Side-chain preferences of a minibinder against Lgg-1

An arginine projecting from a helix of Lgg-1, a protein of the Atg8 autophagy family, was the most distinctive residue of the target site. It lay at the edge of a hydrophobic patch, facing acidic side chains from both helices of a 73-residue minibinder.

Target sequence: MKWVYKEENNFEKRKAEGDKIRRKYPDRIPVIVEKAPKSRLRDLDKKKYLVPSDLTVGQFYFLIRKRIHLRPEDALFFFVNNVIPQTMTTMGQLYQDHHEEDLFLYIAYSDESVYGA

Starting binder: SEEEEEEIYKRKLEKIEEELSFATNEEIEVLRYLSGGKSNPKFTKKQEKEIAKADRPVVKAERKLRKLKREYQ

Modelled complex:
């Protein structure tokens, strides 16, 4: 996936920002959320989120659905390293397992259950 | 100058992003409180109204962000 955040910010800048966030807010998880390239969903106005470590994927789903104006019947899937995380997983657990070297967790969202198709 | 305009844009953007981040965090806390720790919460109409109330400052900040981006494109 091509992340707009990475295109707009080189690695050194992202790493410095990630370091600052983790030092200033050690109980919060820095997350980048972007639409999967082929998805027909609305783009988010805000890509960078600072969330509590104990927030679950299911709770984060609810937040993102509101930001992109989804109805209850509309499909939404998250992808972390091309895998759909379980709704009971916490953001802290996802971060521990999947954060990148710039100290951000990257989440793609799509209306389809197959990433990159 | 273009450099001065870019600096003004960056300052305005930073302020709106701070407002958006603060409002987003407040809404997240309301969601956590109302969820009671459940991963897939169902909310009553009263609770949805409370969430909607917390959502309004987020929508307001998002509108400011979109307006700023249009002005400087």
């Amino acid at each position: 996936m091509k992340w707009v955040y990475k295109e707009e910010n080189n690695f050194e800048k992202r790493k410095a920002e990630g370091d600052k966030i983790r030092r200033k807010y050690p109980d919060r998880i820095p997350v980048i959320v972007e639409k999967a390239p082929k998805s027909r969903l609305r783009d988010l106005d805000k890509k960078k989120y600072l969330v509590p470590s104990d927030l679950t994927v299911g709770q984060f789903y609810f937040l993102i659905r509101k930001r992109i104006h989804l109805r209850p019947e509309d499909a939404l899937f998250f992808f972390v390293n091309n895998v759909i995380p379980q709704t009971m997983t916490t953001m802290g657990q996802l971060y521990q397992d999947h954060h990148e070297e710039d100290l951000f967790l990257y989440i793609a969202y799509s209306d389809e259950s197959v990433y990159g198709a | 100058s273009e450099e001065e305009e870019e600096e003004i844009y960056k300052r305005k953007l930073e302020k709106i992003e701070e407002e958006l981040s603060f409002a987003t965090n407040e809404e997240i806390e309301v969601l956590r409180y109302l969820s009671g720790g459940k991963s897939n919460p169902k909310f009553t109409k009263k609770q949805e109204k409370e969430i909607a109330k917390a959502d309004r400052p987020v929508v307001k900040a998002e509108r400011k962000l979109r307006k700023l981006k249009r002005e400087y494109q």

That arginine was Arg67, and the adjoining target patch comprised Pro52, Leu55, Phe62 and Leu63. All structures and outcomes below were computed from models of the interface, not measured. Each candidate was made by mutating the current lead, initially the starting binder.

The first candidate, Phe43Met, altered a loop residue resting on target Phe62. Predicted binding after the mutation was weaker. Methionine still reached Phe62, but polar links to target Lys46 and Arg28 disappeared, while binder Glu48 paired with target Lys66. The ring may have helped to seat the binder.

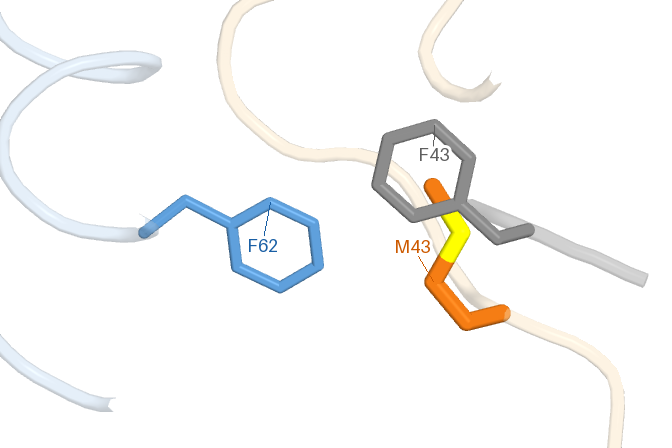
Phe43Met beside target Phe62, with the old side chain gray, the new one orange and target residues blue. In every panel, a dashed line is a polar contact in that particular model; a bond that most other predictions lack is treated as absent in the text.

Asp55Leu replaced a second-helix aspartate that lay against target Lys66 and formed a salt bridge with Arg67. Of the two designs, the current lead was predicted to be much the better binder. The candidate could not be placed reliably, perhaps because leucine offered these basic residues no countercharge.

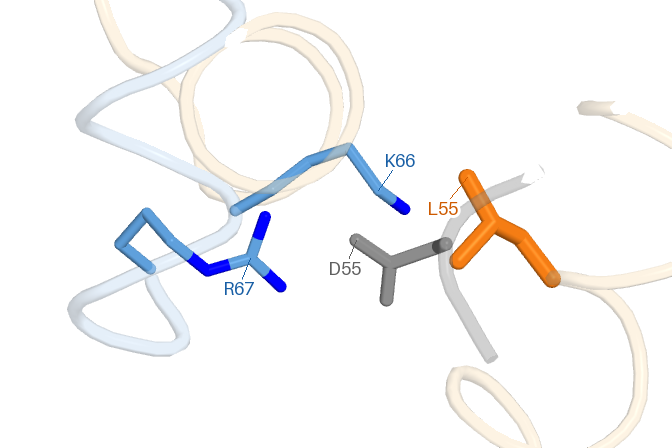
Asp55Leu, superimposed on the earlier design's pose, with target Lys66 and Arg67.

Val59Ala trimmed a second-helix residue that only grazed target Arg67. Against the current lead, it lost heavily on predicted binding. No dependable bound arrangement emerged, a result that so marginal a contact did not explain.

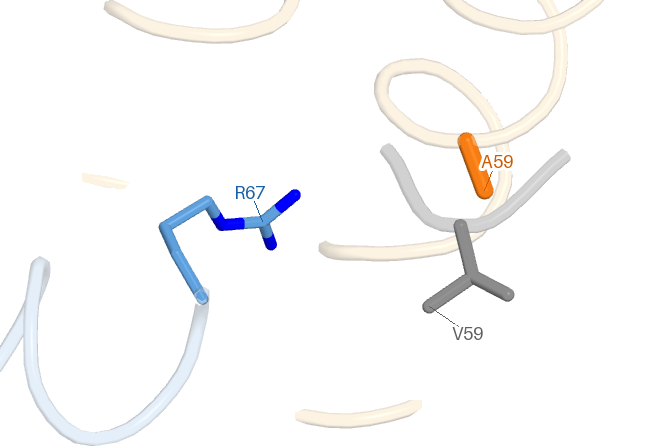
Val59Ala beside target Arg67.

Arg66Tyr removed a second-helix arginine that paired with target Asp45 but sat near the positive charge of target Arg42. Modelled binding was far weaker, and the binder's position became uncertain. Losing the salt bridge may have outweighed any relief from repulsion.

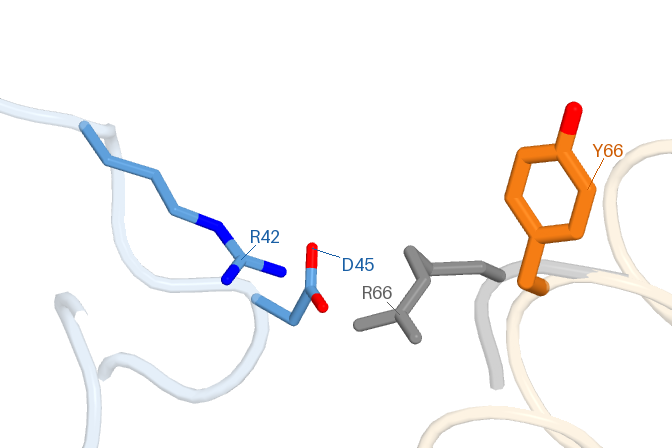
Arg66Tyr with target Arg42 and Asp45.

Asp55Tyr again changed the aspartate facing target Lys66 and Arg67. Between candidate and current lead, the prediction favored the lead. Tyrosine lay against Arg67, but binder Val58 and Glu62 lost hold of that arginine, and a hydrogen bond to target Lys46 vanished. As with leucine, packing apparently could not replace charge.

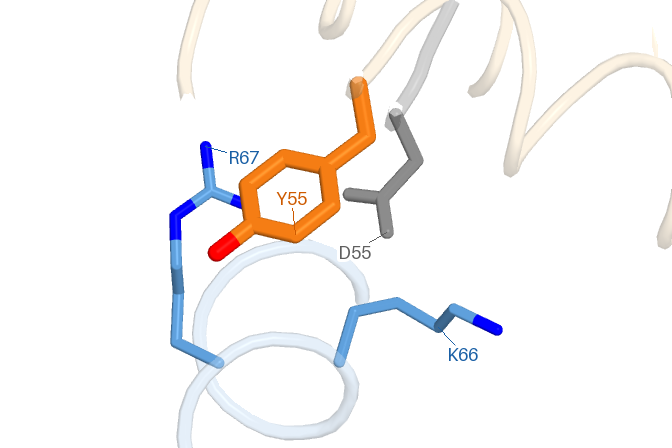
Asp55Tyr with target Lys66 and Arg67.

Glu62Asn neutralized a second-helix glutamate that bridged to target Arg67 while lying near target Asp45. It was predicted to lose to the current lead by a wide margin. The complex was poorly defined, suggesting that attraction to the arginine mattered more than repulsion from the aspartate.

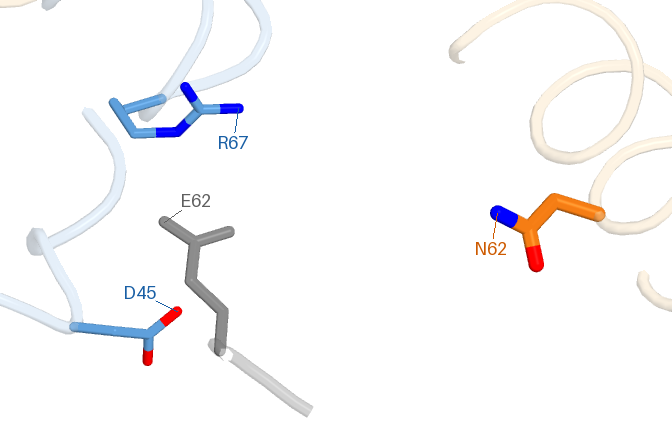
Glu62Asn, overlaid on the earlier design's pose, with target Asp45 and Arg67.

Glu27Asp shortened a first-helix residue that touched target Leu63 and paired with Arg67. Computed binding was much weaker, with no reliable placement. Since the charge was retained, aspartate's shorter reach or lower helix propensity was a likelier cause.

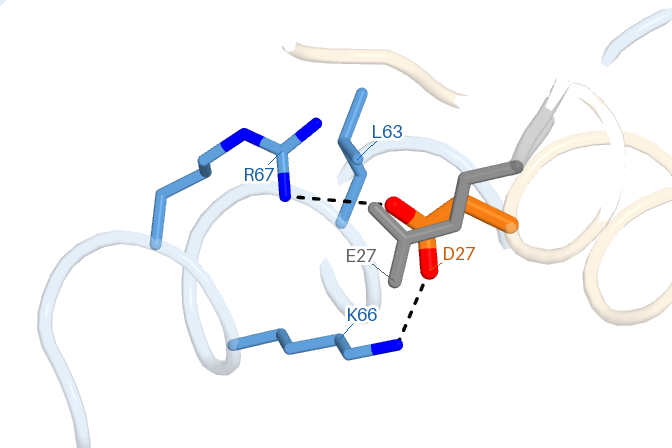
Glu27Asp with target Leu63, Lys66 and Arg67.

Ile51Leu moved the branch point of a second-helix side chain contacting target Phe62 and Lys66. The better predicted binder of the pair was the candidate, which became the current lead. Leucine kept only the Phe62 contact, and binder Leu31 now reached target Gln59. The altered shape may have let the helices settle more favorably.

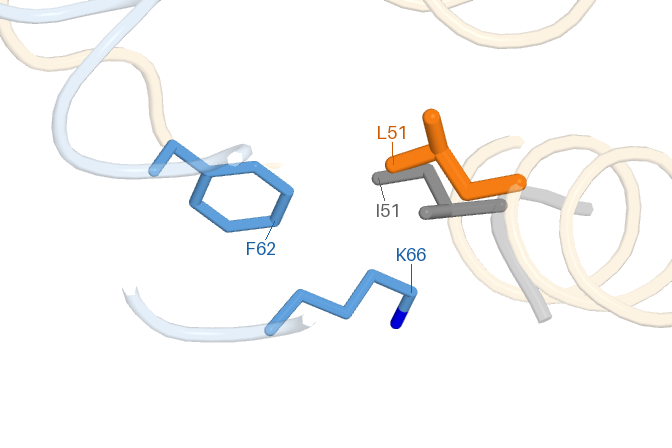
Ile51Leu with target Phe62 and Lys66.

Ser21Pro replaced a first-helix serine hydrogen-bonded to target Lys46. Against the current lead, it fell far behind in predicted binding. The model found no convincing arrangement, plausibly because proline both removed the hydroxyl and distorted the helix at the interface.

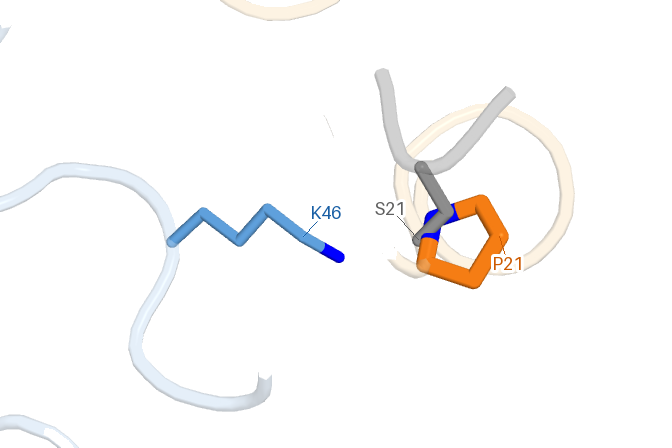
Ser21Pro, superimposed on the earlier design's pose, with target Lys46.

Asn25Trp, Glu29Met and Leu31Phe were combined in the first helix. On the target, the asparagine had brushed Leu50, the glutamate had paired with Arg28, and the leucine had touched Gln59 and Phe62. Binding afterwards was predicted to be weaker. Tryptophan spread over target Arg28 and Leu50 through Pro52, and phenylalanine added target Leu63, but the salt bridge was gone and binder Leu51 left target Phe62. These losses may have outweighed the added packing, though no mutation was isolated.

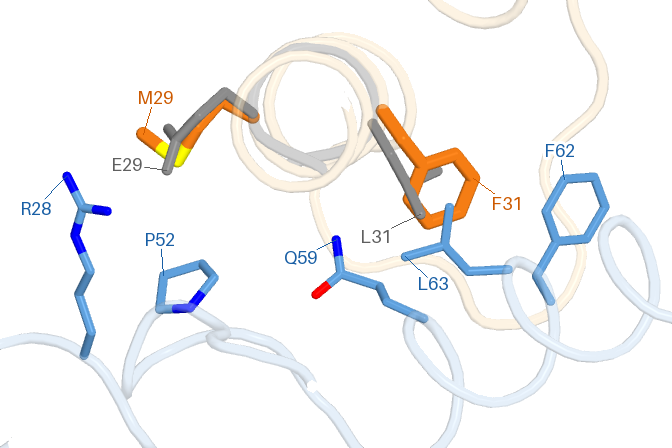
Leu31Phe and Glu29Met with target Arg28, Pro52, Gln59, Phe62 and Leu63.

Ser39Gln enlarged a loop residue lying against target Thr56. Of the two, the current lead was by far the stronger in the model. Glutamine hydrogen-bonded to target Thr87 and touched Met88, while binder Thr24 lost target Lys46. These contacts did not readily account for so large a decline.

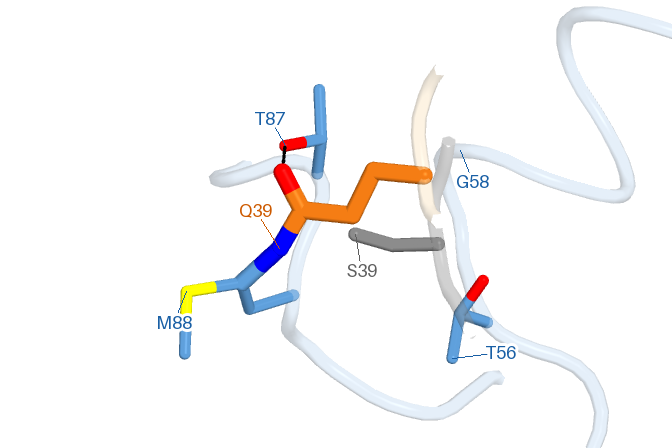
Ser39Gln with target Thr56, Gly58, Thr87 and Met88.

Phe43Tyr and Leu51Ile, both at contacts with target Phe62, were joined by Asp55Glu, opposite target Lys66 and Arg67. This candidate was expected to lose badly to the current lead. Its placement was uncertain, and the effect could not be assigned to any one mutation.

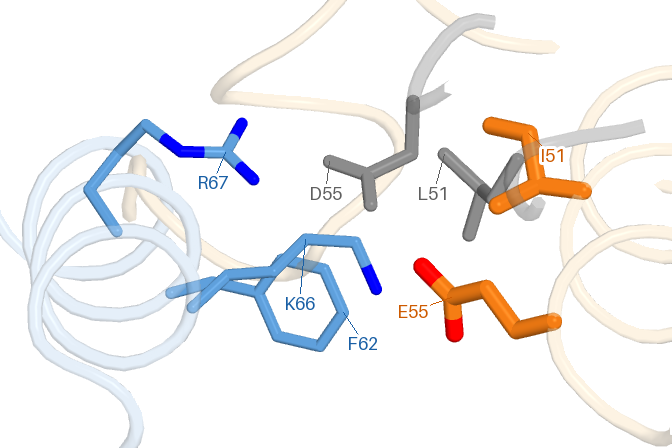
Asp55Glu and Leu51Ile, overlaid on the earlier design's pose, with target Phe62, Lys66 and Arg67.

Glu27Tyr put an aromatic ring in place of the glutamate that touched target Leu63 and bridged to Arg67. Predicted binding was far stronger, and the candidate became the current lead. Tyrosine kept the Leu63 contact without the bridge, while binder Asp55 gained a salt bridge to target Lys66. Taken with the aspartate result, this suggested that the position rewarded reach and nonpolar surface more than charge.

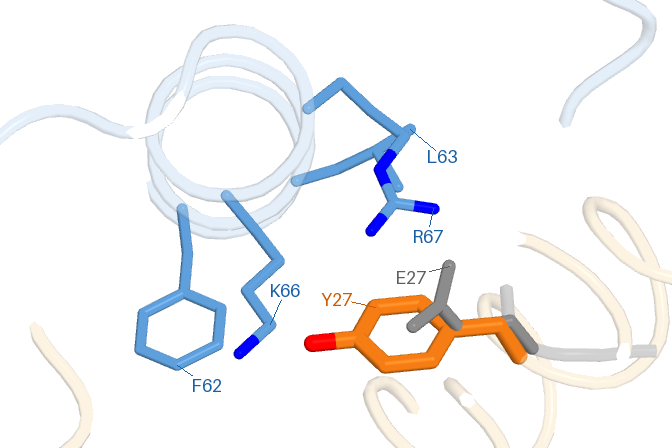
Glu27Tyr with target Phe62, Leu63, Lys66 and Arg67.

Tyr27Leu, Glu29Asp and Arg32Phe altered the tyrosine on target Leu63, the glutamate paired with target Arg28, and an arginine that touched target Pro52 and bridged to Asp54. The better modelled binder was the current lead. Leucine and aspartate kept their partners, and phenylalanine lay across target Pro52, Asp54 and Leu55, but the bridges to target Asp54 and Lys66 were lost. Weaker charge pairing was one possible cause.

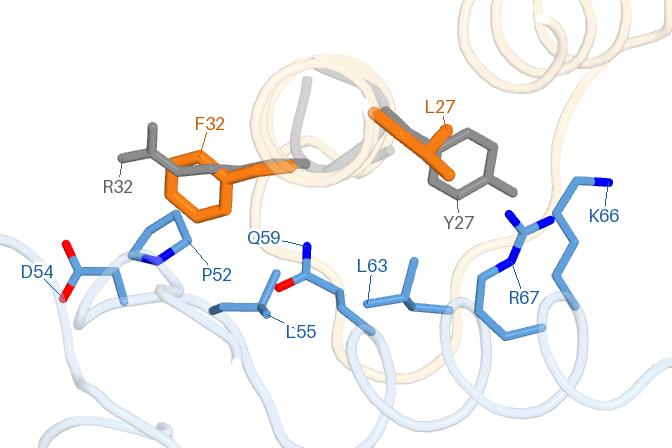
Arg32Phe and Tyr27Leu with target residues including Pro52, Asp54, Leu55 and Leu63.

Lys15Pro, Ser35Ala and Glu50Lys came next. Only the serine, in the first helix, had a steady contact, touching and hydrogen-bonding to target Gln59. The candidate won on predicted binding, and all three mutations passed into the current lead. Alanine still lay against Gln59 without the hydrogen bond, and the other two residues made no lasting contact. Alanine's preference for helices may have contributed, but the contacts did not explain the gain.

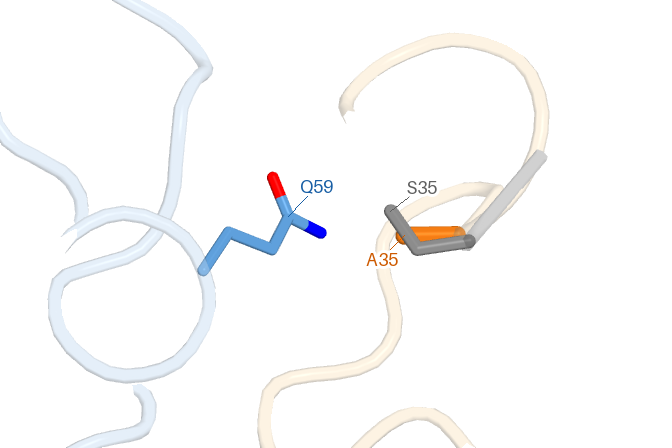
Ser35Ala beside target Gln59.

Pro15Lys, Ala35Ser and Leu51Ile restored three starting residues. The proline had no regular partner, the alanine touched target Gln59, and the leucine touched target Phe62. Computed binding was weaker. Serine regained its hydrogen bond and isoleucine kept Phe62, but a backbone hydrogen bond between binder Lys38 and target Gln59 was lost. The result agreed with the earlier preference for leucine, without separating the three effects.

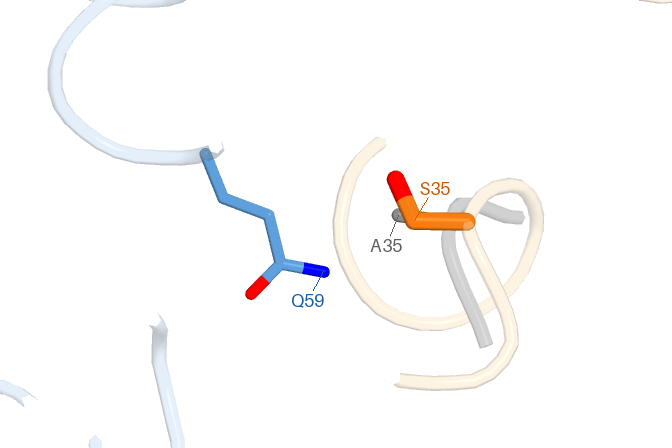
Ala35Ser beside target Gln59.

Glu7Arg in the first helix, with Gln47Gly and Lys50Leu in the second, changed residues lacking persistent target contacts. Neither design was clearly the better predicted binder, so the current lead was retained. The new residues did not engage the target either, which probably explained the tie.

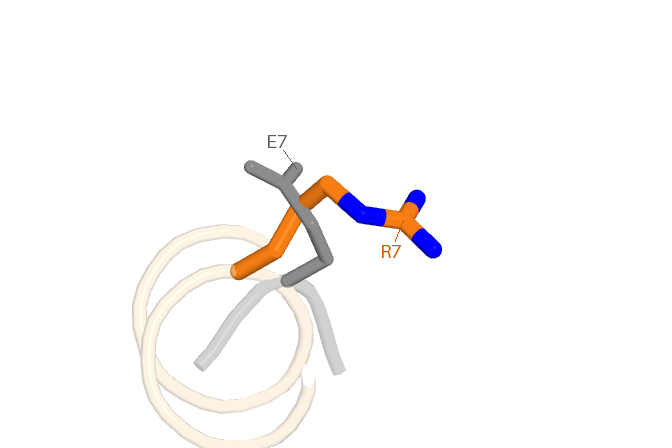
Glu7Arg, with no target residue near enough to be drawn.

The best design overall carried Lys15Pro, Glu27Tyr, Ser35Ala, Glu50Lys and Ile51Leu. It was predicted to bind far better than the starting binder, through a confidently modelled interface.

Final binder: SEEEEEEIYKRKLEPIEEELSFATNEYIEVLRYLAGGKSNPKFTKKQEKKLAKADRPVVKAERKLRKLKREYQ

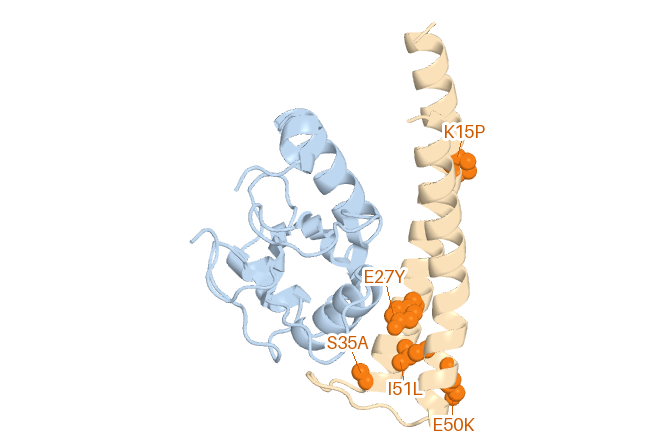
The final complex, with Lgg-1 pale blue, the binder pale orange and side chains that differ from the start as orange spheres.

The predictions favored a hydrophobic center, with binder Tyr27 on target Leu63, binder Ile28 on target Pro52, Leu55 and Leu63, and binder Leu31, Phe43 and Leu51 around target Phe62. Tyrosine at 27 and leucine at 51 had the clearest support, whereas alanine at 35 was favored only in combination.

Around that center, the models favored complementary polar groups: binder Asp55 and Glu62 toward target Arg67, binder Arg66 toward target Asp45, and binder Ser21 toward target Lys46. The pairings of binder Glu29 and Arg32 with target Arg28 and Asp54 were also retained, though never tested alone. The binder changes to avoid were removing the charge at 55, 62 or 66, shortening Glu27 or Val59, and placing proline at 21, glutamine at 39 or methionine at 43. Additional contacts alone were no assurance of better predicted binding.